# How a minibinder sat on a phage sliding clamp

The surface covered by this 82-residue minibinder was a patch of hydrophobic strand residues, ringed by loops carrying lysines, arginines and a few aromatics. It belonged to a sliding clamp, a DNA polymerase accessory protein from an unclassified Caudoviricetes phage. The binder laid its N-terminal loop across the strands and set its first two helices against the surrounding loops.

Target: MQLSDTTIAILKNCSQLQSHILIEAGNTIRTVNSFKTTMLKCTVQETFENEVRLHNLNDFIRMLSLFDEPQFSFDKDQVLIYDENSSMVYGYSDREDLVVETRDPPEMEVFAEFQVTNEQLSKVTRAAQMNKVEDIGFFCDNSRISIKAHDKSRITREFKVDLDGHSDQDFVVYLKHGRKCAKLTLLPLDYTVAVGKLNGQVAVRFKFISDGVEISYLVAAEYGSHIGPDEDIPF

Starting binder: SDEDDYFQFSVEEVEYLYRTYDEMERDELEEWIYRLREQIRFNTRMARLAERRGDEERRERYLRNVELFSELLEALEKRLAE

The two are predicted to dock like this:
């Protein structure tokens, strides 16, 4: 079988989140980063007939550069990668040796949903890097939604992008982008973004759907995020 | 429920960290320390909410997580200080 450029891009993104991957038979690819802050579920156009078990996804992706238009034969315990004049057998890890997520992301209680373009996200993430601020936040005040690059604990350089969406629900959602453990690691796409809660955990879902492909990230918000009035419980 | 622990480390993941943290670089240790502190804060809050709701089973589960993650955090902080 061949893998589409889209599926290869998804696998590259997965490798930035986690070195292990288990692809169950079917058309779904899942991963979660080691820090348990970002979960990814994709539906792809390809159907995998056998499960794929890799301990080093980056190594596998690097090996693909050896081939011109590689073909894949996914077998029970190995994959054969080949082109017109080259071939490689790549053995799977045992399933017991992988730290993987096989559950679907849980359904979040959604309080707001709005569109964010790749241009808007890229601009905010670039501003965060240039200004050396650690936070990217989603805010709603007076029904207006914005994204900011800032430091939650101090106000030095704040960069704001106003969004076209509206919400009746006020919110303050912080993502600790300056930390590798919480850094947004998204494919460069336009997203439907949802802000909500999963059993008291404030979270953000980034969803892209096009041409039979679905890409969904569920990202945990930093402590101190709130939806509605700030109801922090002193400890 | 499985939904309550979706963003939480499992016992197996904590055990893996105990086996591997001695080989981590300083900046990686700092990332794990930050994340553990966030999880401890979350579980502490959830234990208090469970107490207000009278849900003792969930309260005990969250407090066990606080204990488990605090022990690991202490080990990582000692390693970072070396």
């Amino acid at each position: 079988m061949q893998l589409s450029d889209t599926t290869i891009a998804i696998l590259k993104n997965c490798s930035q989140l986690q070195s292990h991957i288990l692809i169950e038979a079917g058309n779904t690819i899942r991963t979660v980063n080691s820090f348990k802050t970002t979960m990814l579920k994709c539906t792809v156009q390809e159907t995998f007939e056998n499960e794929v078990r890799l301990h080093n996804l980056n190594d596998f992706i690097r090996m693909l550069s050896l081939f011109d238009e590689p073909q894949f034969s996914f077998d029970k315990d190995q994959v054969l990668i080949y082109d017109e004049n080259s071939s490689m057998v790549y053995g799977y890890s045992d399933r017991e040796d992988l730290v993987v997520e096989t559950r679907d992301p849980p359904e979040m209680e959604v309080f707001a949903e709005f569109q964010v373009t790749n241009e808007q996200l890229s601009k905010v993430t670039r501003a965060a890097q240039m200004n050396k601020v650690e936070d990217i936040g989603f805010f709603c005040d007076n029904s207006r939604i914005s994204i900011k690059a800032h430091d939650k604990s101090r106000i030095t350089r704040e960069f704001k992008v106003d969004l076209d969406g509206h919400s009746d629900q006020d919110f303050v959602v912080y993502l600790k982008h300056g930390r590798k453990c919480a850094k947004l690691t998204l494919l460069p796409l336009d997203y439907t973004v949802a802000v909500g809660k999963l059993n008291g955990q404030v979270a953000v879902r980034f969803k892209f759907i096009s041409d039979g492909v679905e890409i969904s990230y569920l990202v945990a918000a930093e402590y101190g995020s709130h939806i509605g009035p700030d109801e922090d419980i002193p400890f | 429920s499985d939904e309550d622990d979706y963003f939480q480390f499992s016992v197996e993941e904590v055990e893996y960290l105990y086996r591997t943290y001695d080989e981590m670089e300083r900046d990686e240790l700092e990332e794990w320390i930050y994340r553990l502190r966030e999880q401890i804060r979350f579980n502490t809050r959830m234990a208090r909410l469970a107490e207000r709701r009278g849900d003792e089973e969930r309260r005990e589960r969250y407090l066990r997580n606080v204990e488990l993650f605090s022990e690991l955090l202490e080990a990582l902080e000692k390693r970072l200080a070396e």

All structures and binding changes here were computed, and none was confirmed by measurement. A script chose the mutations, and each variant was compared with its parent, the best design up to that point.

## The strand pocket and the C-terminal tail

Phe7 to Leu altered a binder loop residue that nestled among the target's Met39, Leu198, Gln201, Ala203, Leu218 and Ala220. The change was predicted to hurt binding. Leucine kept only the contact with Ala220, suggesting that a smaller, branched side chain could not fill the pocket as the flat ring had. Phe7 stayed.

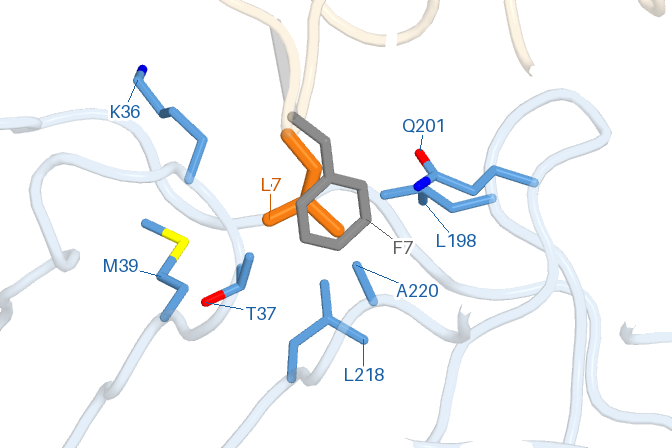
Phe7 to Leu near the target's Met39, Leu198, Leu218 and Ala220, with the old side chain gray, the new one orange and target residues blue. Each close-up shows one of several predicted models, with close polar atoms joined by dashes; only those that persist from model to model count as bonds in the text.

Arg48 to His, in the binder's second helix, replaced a side chain lying against Pro234 and Phe235 in the target's tail. It was expected to leave binding as it was. Histidine only grazed the target's Ile233, so the original tail contacts probably contributed little. The parent was kept.

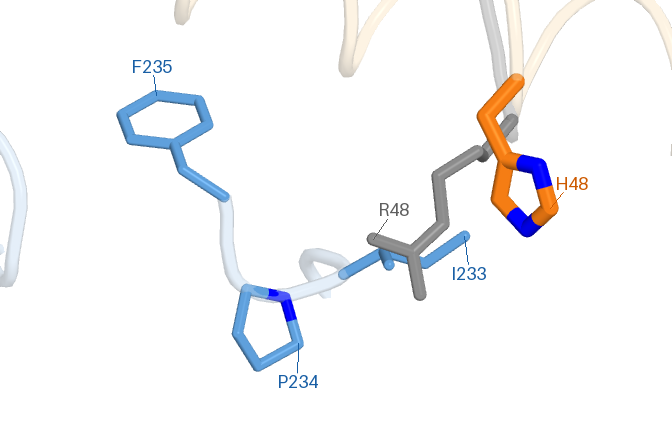
Arg48 to His beside the target's Ile233, Pro234 and Phe235.

## The loops around the pocket

Glu31 to Ala and Thr44 to Ser came together in the second helix. Glu31 had rested on the target's Phe35 and Lys180, formed a salt bridge with Arg179 and hydrogen-bonded to the backbone of Lys180 and Cys181, while Thr44 had no lasting target contact. The modelled variant gripped about as firmly as the parent and was not adopted. Ala31 touched only the target's Phe35, and Ser44 stayed clear of the interface. The glutamate's polar network appeared dispensable, at least in this pairing.

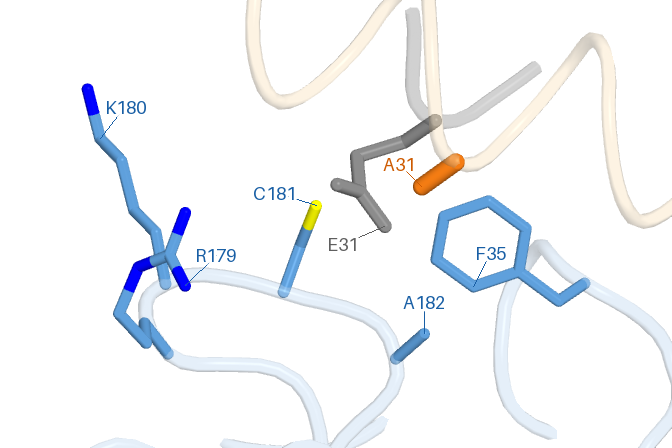
Glu31 to Ala near the target's Phe35, Arg179, Lys180 and Cys181.

Asp4 to Asn removed the charge from a binder loop residue that hydrogen-bonded to the target's Asn199. In the prediction, this variant behaved as the parent's equal. Asn4 merely brushed the target's Leu198 and Asn199, implying that the bond was worth little, perhaps because water could replace it. Asp4 remained.

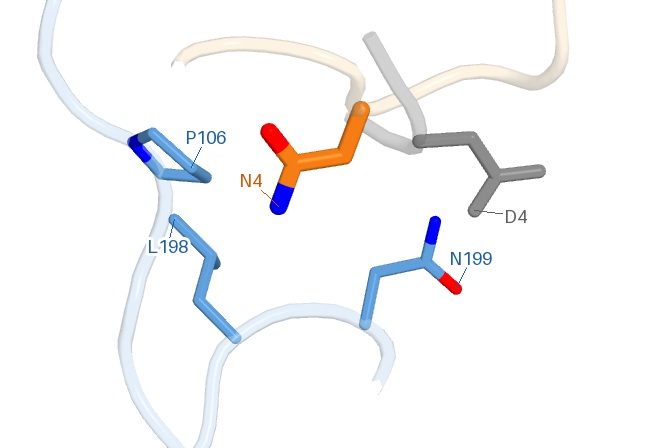
Asp4 to Asn beside the target's Pro106, Leu198 and Asn199.

Asp2 to Glu lengthened a binder residue whose backbone hydrogen-bonded to the target's Arg103. The change was computed to be neutral and was not carried forward. Glu2 made the same bond, as seemed natural for a main-chain contact.

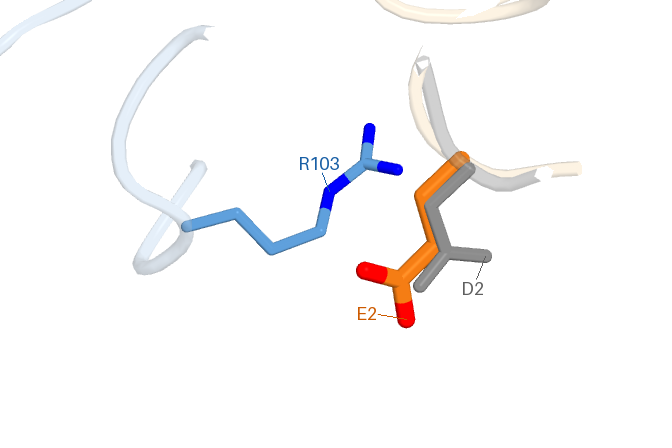
Asp2 to Glu beside the target's Arg103.

## The middle of the second helix

Tyr34 to Phe and Arg35 to Tyr changed two binder neighbors at once. Tyr34 had leaned on the target's Lys176, Arg179 and Cys181 and hydrogen-bonded to Glu222. Arg35 had lain against the target's Phe35 and Thr37 while bonding to the backbone of Phe35 and Lys36.

The pair was expected to weaken binding greatly and was dropped. Both new rings found packing, Phe34 on the target's Lys176 and Cys181, and Tyr35 on its Phe35, Thr37, Cys181 and Ala182. However, the hydrogen bonds from both positions vanished. Packing probably could not substitute for them, though neither mutation could be blamed individually.

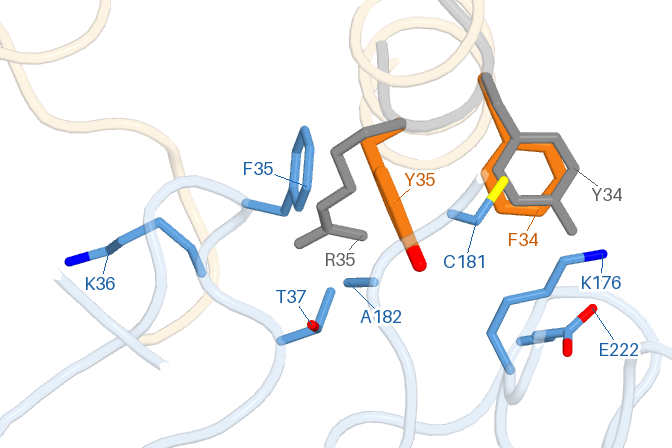
Tyr34 to Phe and Arg35 to Tyr among the target's Phe35, Lys36, Thr37, Lys176, Cys181 and Glu222.

Glu31 to Leu revisited the binder glutamate that engaged the target's Phe35 and the stretch from Arg179 to Cys181. The resulting binder was predicted to grip far less firmly, so Glu31 stayed. Leucine made no stable target contact, and distant interactions disappeared too, including the bond from the binder's Asp4 to the target's Asn199. Since alanine had been tolerated, losing the charge was an unlikely explanation by itself. A bulky, branched hydrophobe may have fitted poorly against this polar loop and shifted the binder.

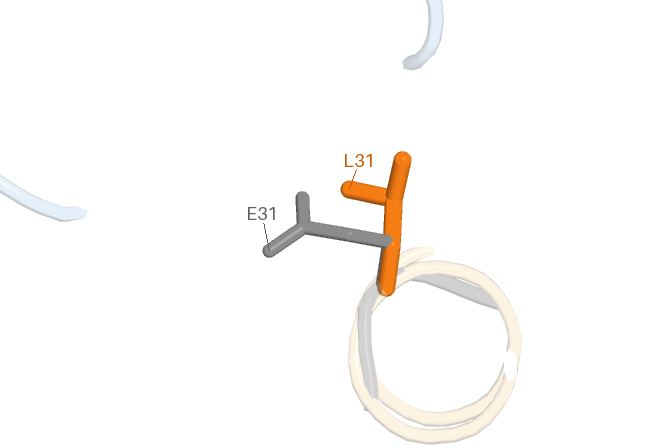
Glu31 to Leu, with the parent laid onto the variant's pose and no target residues drawn.

Arg41 to His changed a binder side chain resting on the target's Tyr223. The variant behaved as an equivalent binder in the calculations and was set aside. Histidine rested on the same ring, suggesting that this contact did not require arginine's length or charge.

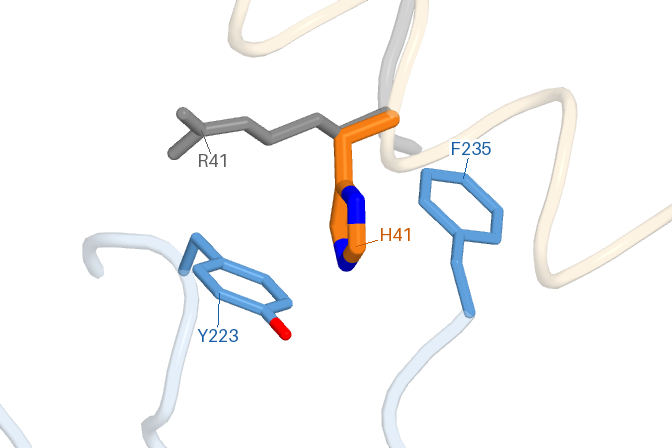
Arg41 to His near the target's Tyr223 and Phe235.

## The target's Lys36 and Lys180 loops

Glu13 to Asp shortened a residue in the binder's first helix that touched the target's Lys36 and Val99 and formed a salt bridge with the lysine. The change was predicted to help binding, and this variant became the parent. Asp13 kept the salt bridge but shed the packing. Elsewhere, the binder's Glu25 and Asp27 engaged the target's Lys180, while Glu31 lost its bridge to Arg179. The shorter acid may have let the binder settle differently, but the local contacts alone did not explain the gain.

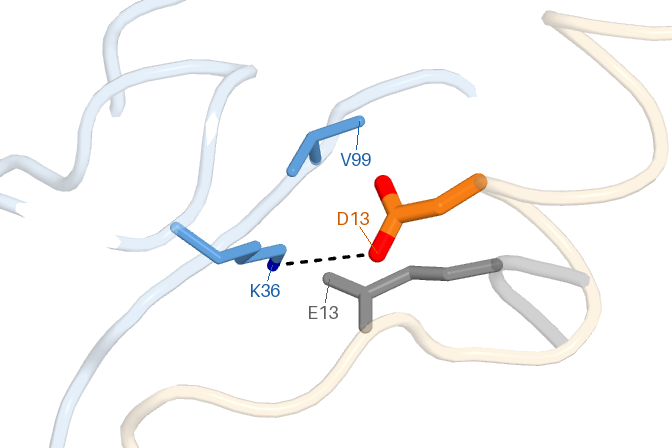
Glu13 to Asp beside the target's Lys36 and Val99.

Phe9 to Asn replaced a ring in the binder's loop that lay against the target's Phe35 and Lys36. It was expected to weaken binding and was discarded. Asparagine gave up both contacts for a hydrogen bond to the backbone of the target's Ser34. That bond was probably poor compensation for covering an aromatic ring and the hydrocarbon stem of a lysine.

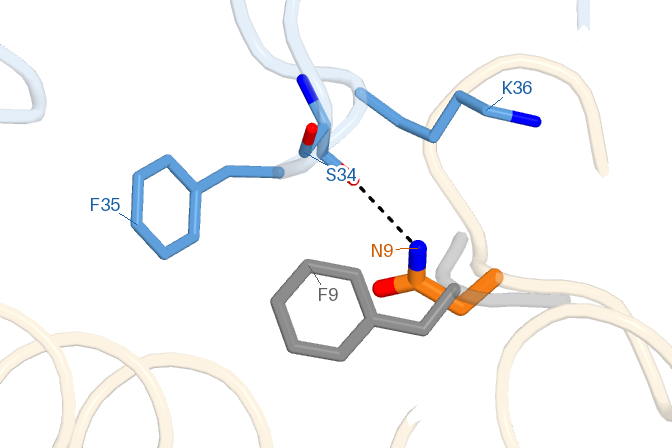
Phe9 to Asn near the target's Ser34, Phe35 and Lys36.

Glu28 to Asp shortened a second-helix residue that, in the new parent, touched the target's Lys180 and Cys181. The modelled binder gripped less firmly, and Glu28 was retained. Asp28 formed a salt bridge with Lys180, but the binder's Glu25 and Asp27 both lost hold of that lysine. The new bridge may simply have displaced existing interactions while sacrificing the longer side chain's packing.

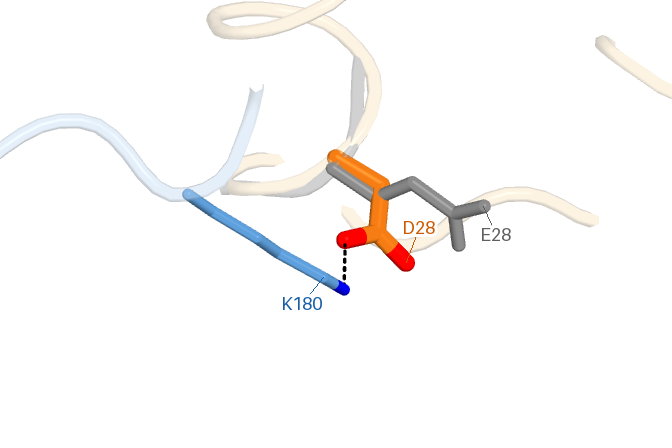
Glu28 to Asp beside the target's Lys180, with the parent laid onto the variant's pose.

## The second helix against the target's aromatics

Trp32 to Met and Arg41 to Leu were introduced together. In the parent, Trp32 contacted the target's Ser34, Phe35 and Cys181, and Arg41 contacted its Tyr223 and Phe235. The variant behaved as an improved binder in the prediction and became the parent. Met32 kept Ser34 and Phe35, Leu41 kept Tyr223, and the binder's distant Tyr6 gained contacts with the target's Glu101, Pro105 and Leu218. Smaller nonpolar side chains may have allowed better overall seating, although neither mutation was tested alone.

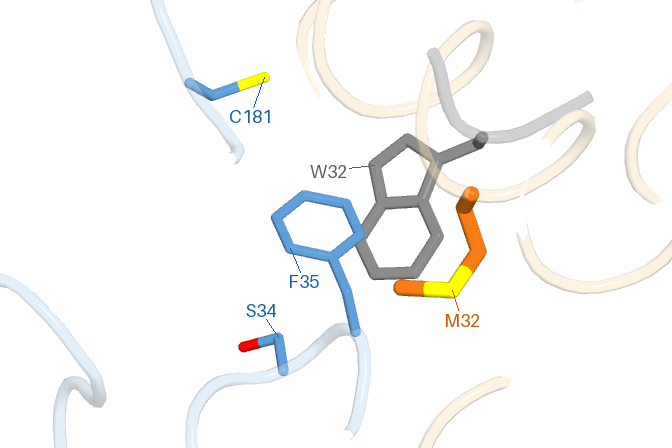
Trp32 to Met near the target's Ser34, Phe35 and Cys181.

## The pocket and the interface edges

Phe7 to Tyr added a hydroxyl to the binder's pocket ring, which now touched the target's Val219 as well as its original partners. The change was predicted to hurt binding badly and was rejected. Tyrosine hydrogen-bonded to the backbone of the target's Leu218 but lost Gln201, Ala203 and Val219, and the binder's Gln8 lost its backbone bond to the target's Lys36. Accommodating the hydroxyl probably displaced the ring and its loop. Together with the leucine result, this suggested a pocket closely matched to phenylalanine.

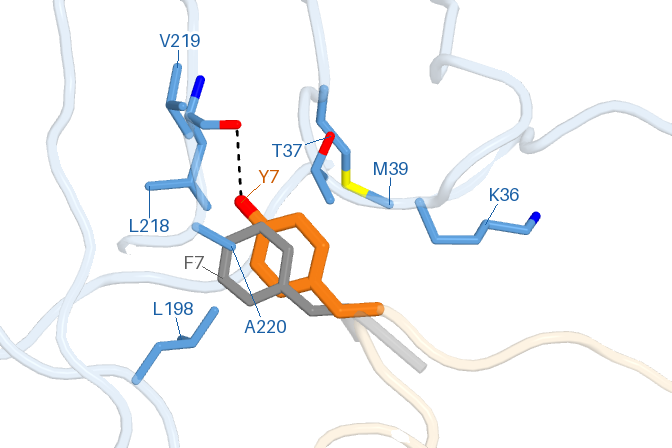
Phe7 to Tyr among the target's Lys36, Met39, Leu198, Leu218, Val219 and Ala220.

Arg45 to Lys changed a second-helix residue that only skimmed the target's Ile233. Binding was expected to stay about the same, and the parent stood. Lysine made glancing contact with the target's Tyr223 and Ile233, so there was probably little to gain or lose.

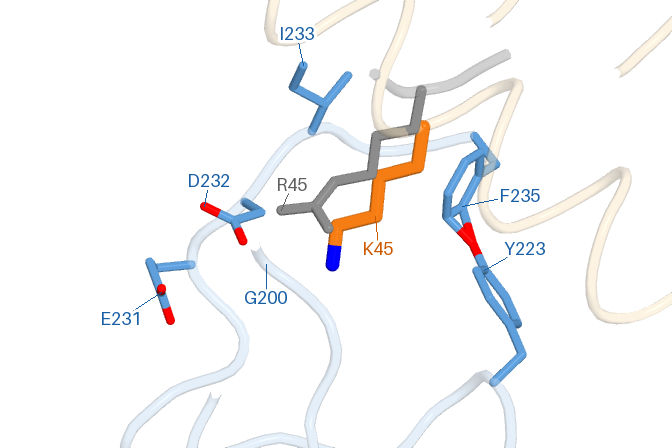
Arg45 to Lys near the target's Tyr223, Ile233 and Phe235.

Glu3 to Pro stiffened the binder's loop where it lay against the target's Pro106. The computed grip was about as firm as the parent's, and Glu3 was kept. Proline preserved the contact, which apparently needed neither charge nor much flexibility.

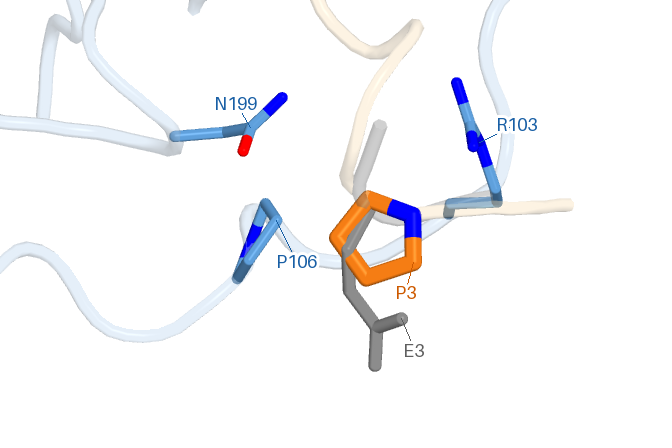
Glu3 to Pro near the target's Arg103, Pro106 and Asn199.

## The whole interface

The best design carried Glu13 to Asp, Trp32 to Met and Arg41 to Leu. It was predicted to bind better than the starting design, with a confidently modelled interface.

Best binder: SDEDDYFQFSVEDVEYLYRTYDEMERDELEEMIYRLREQILFNTRMARLAERRGDEERRERYLRNVELFSELLEALEKRLAE

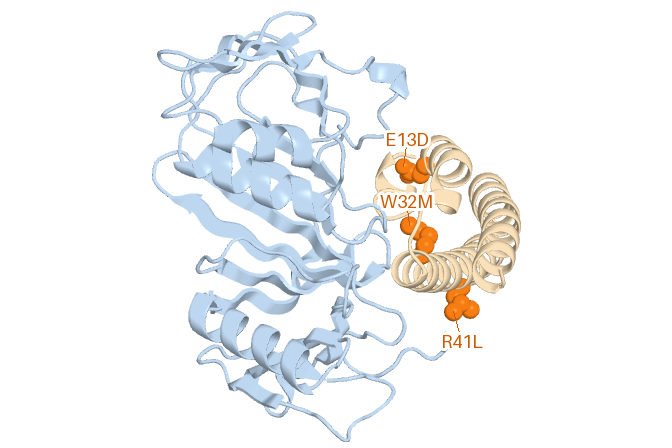
The final complex, with the target pale blue, the binder pale orange and the side chains that differ from the start as orange spheres.

The predictions favored phenylalanine at binder position 7, filling the target's pocket around Met39, Leu198 and Leu218, and another at position 9, covering its Phe35 and Lys36. They also favored keeping the hydrogen-bonding pair of Tyr34 and Arg35, which reached the target's Glu222 and the backbone of its Lys36 loop. The preferred acids were a short one at binder position 13, facing the target's Lys36, and a longer one at 28, near its Lys180. Methionine at 32 and leucine at 41 were favored as a pair against the target's aromatics.

Binder positions 2 to 4, 45 and 48 tolerated the substitutions tried. The predictions argued against leucine at 31, against shrinking the pocket ring or adding a hydroxyl to it, and against trading established packing for a single new polar bond.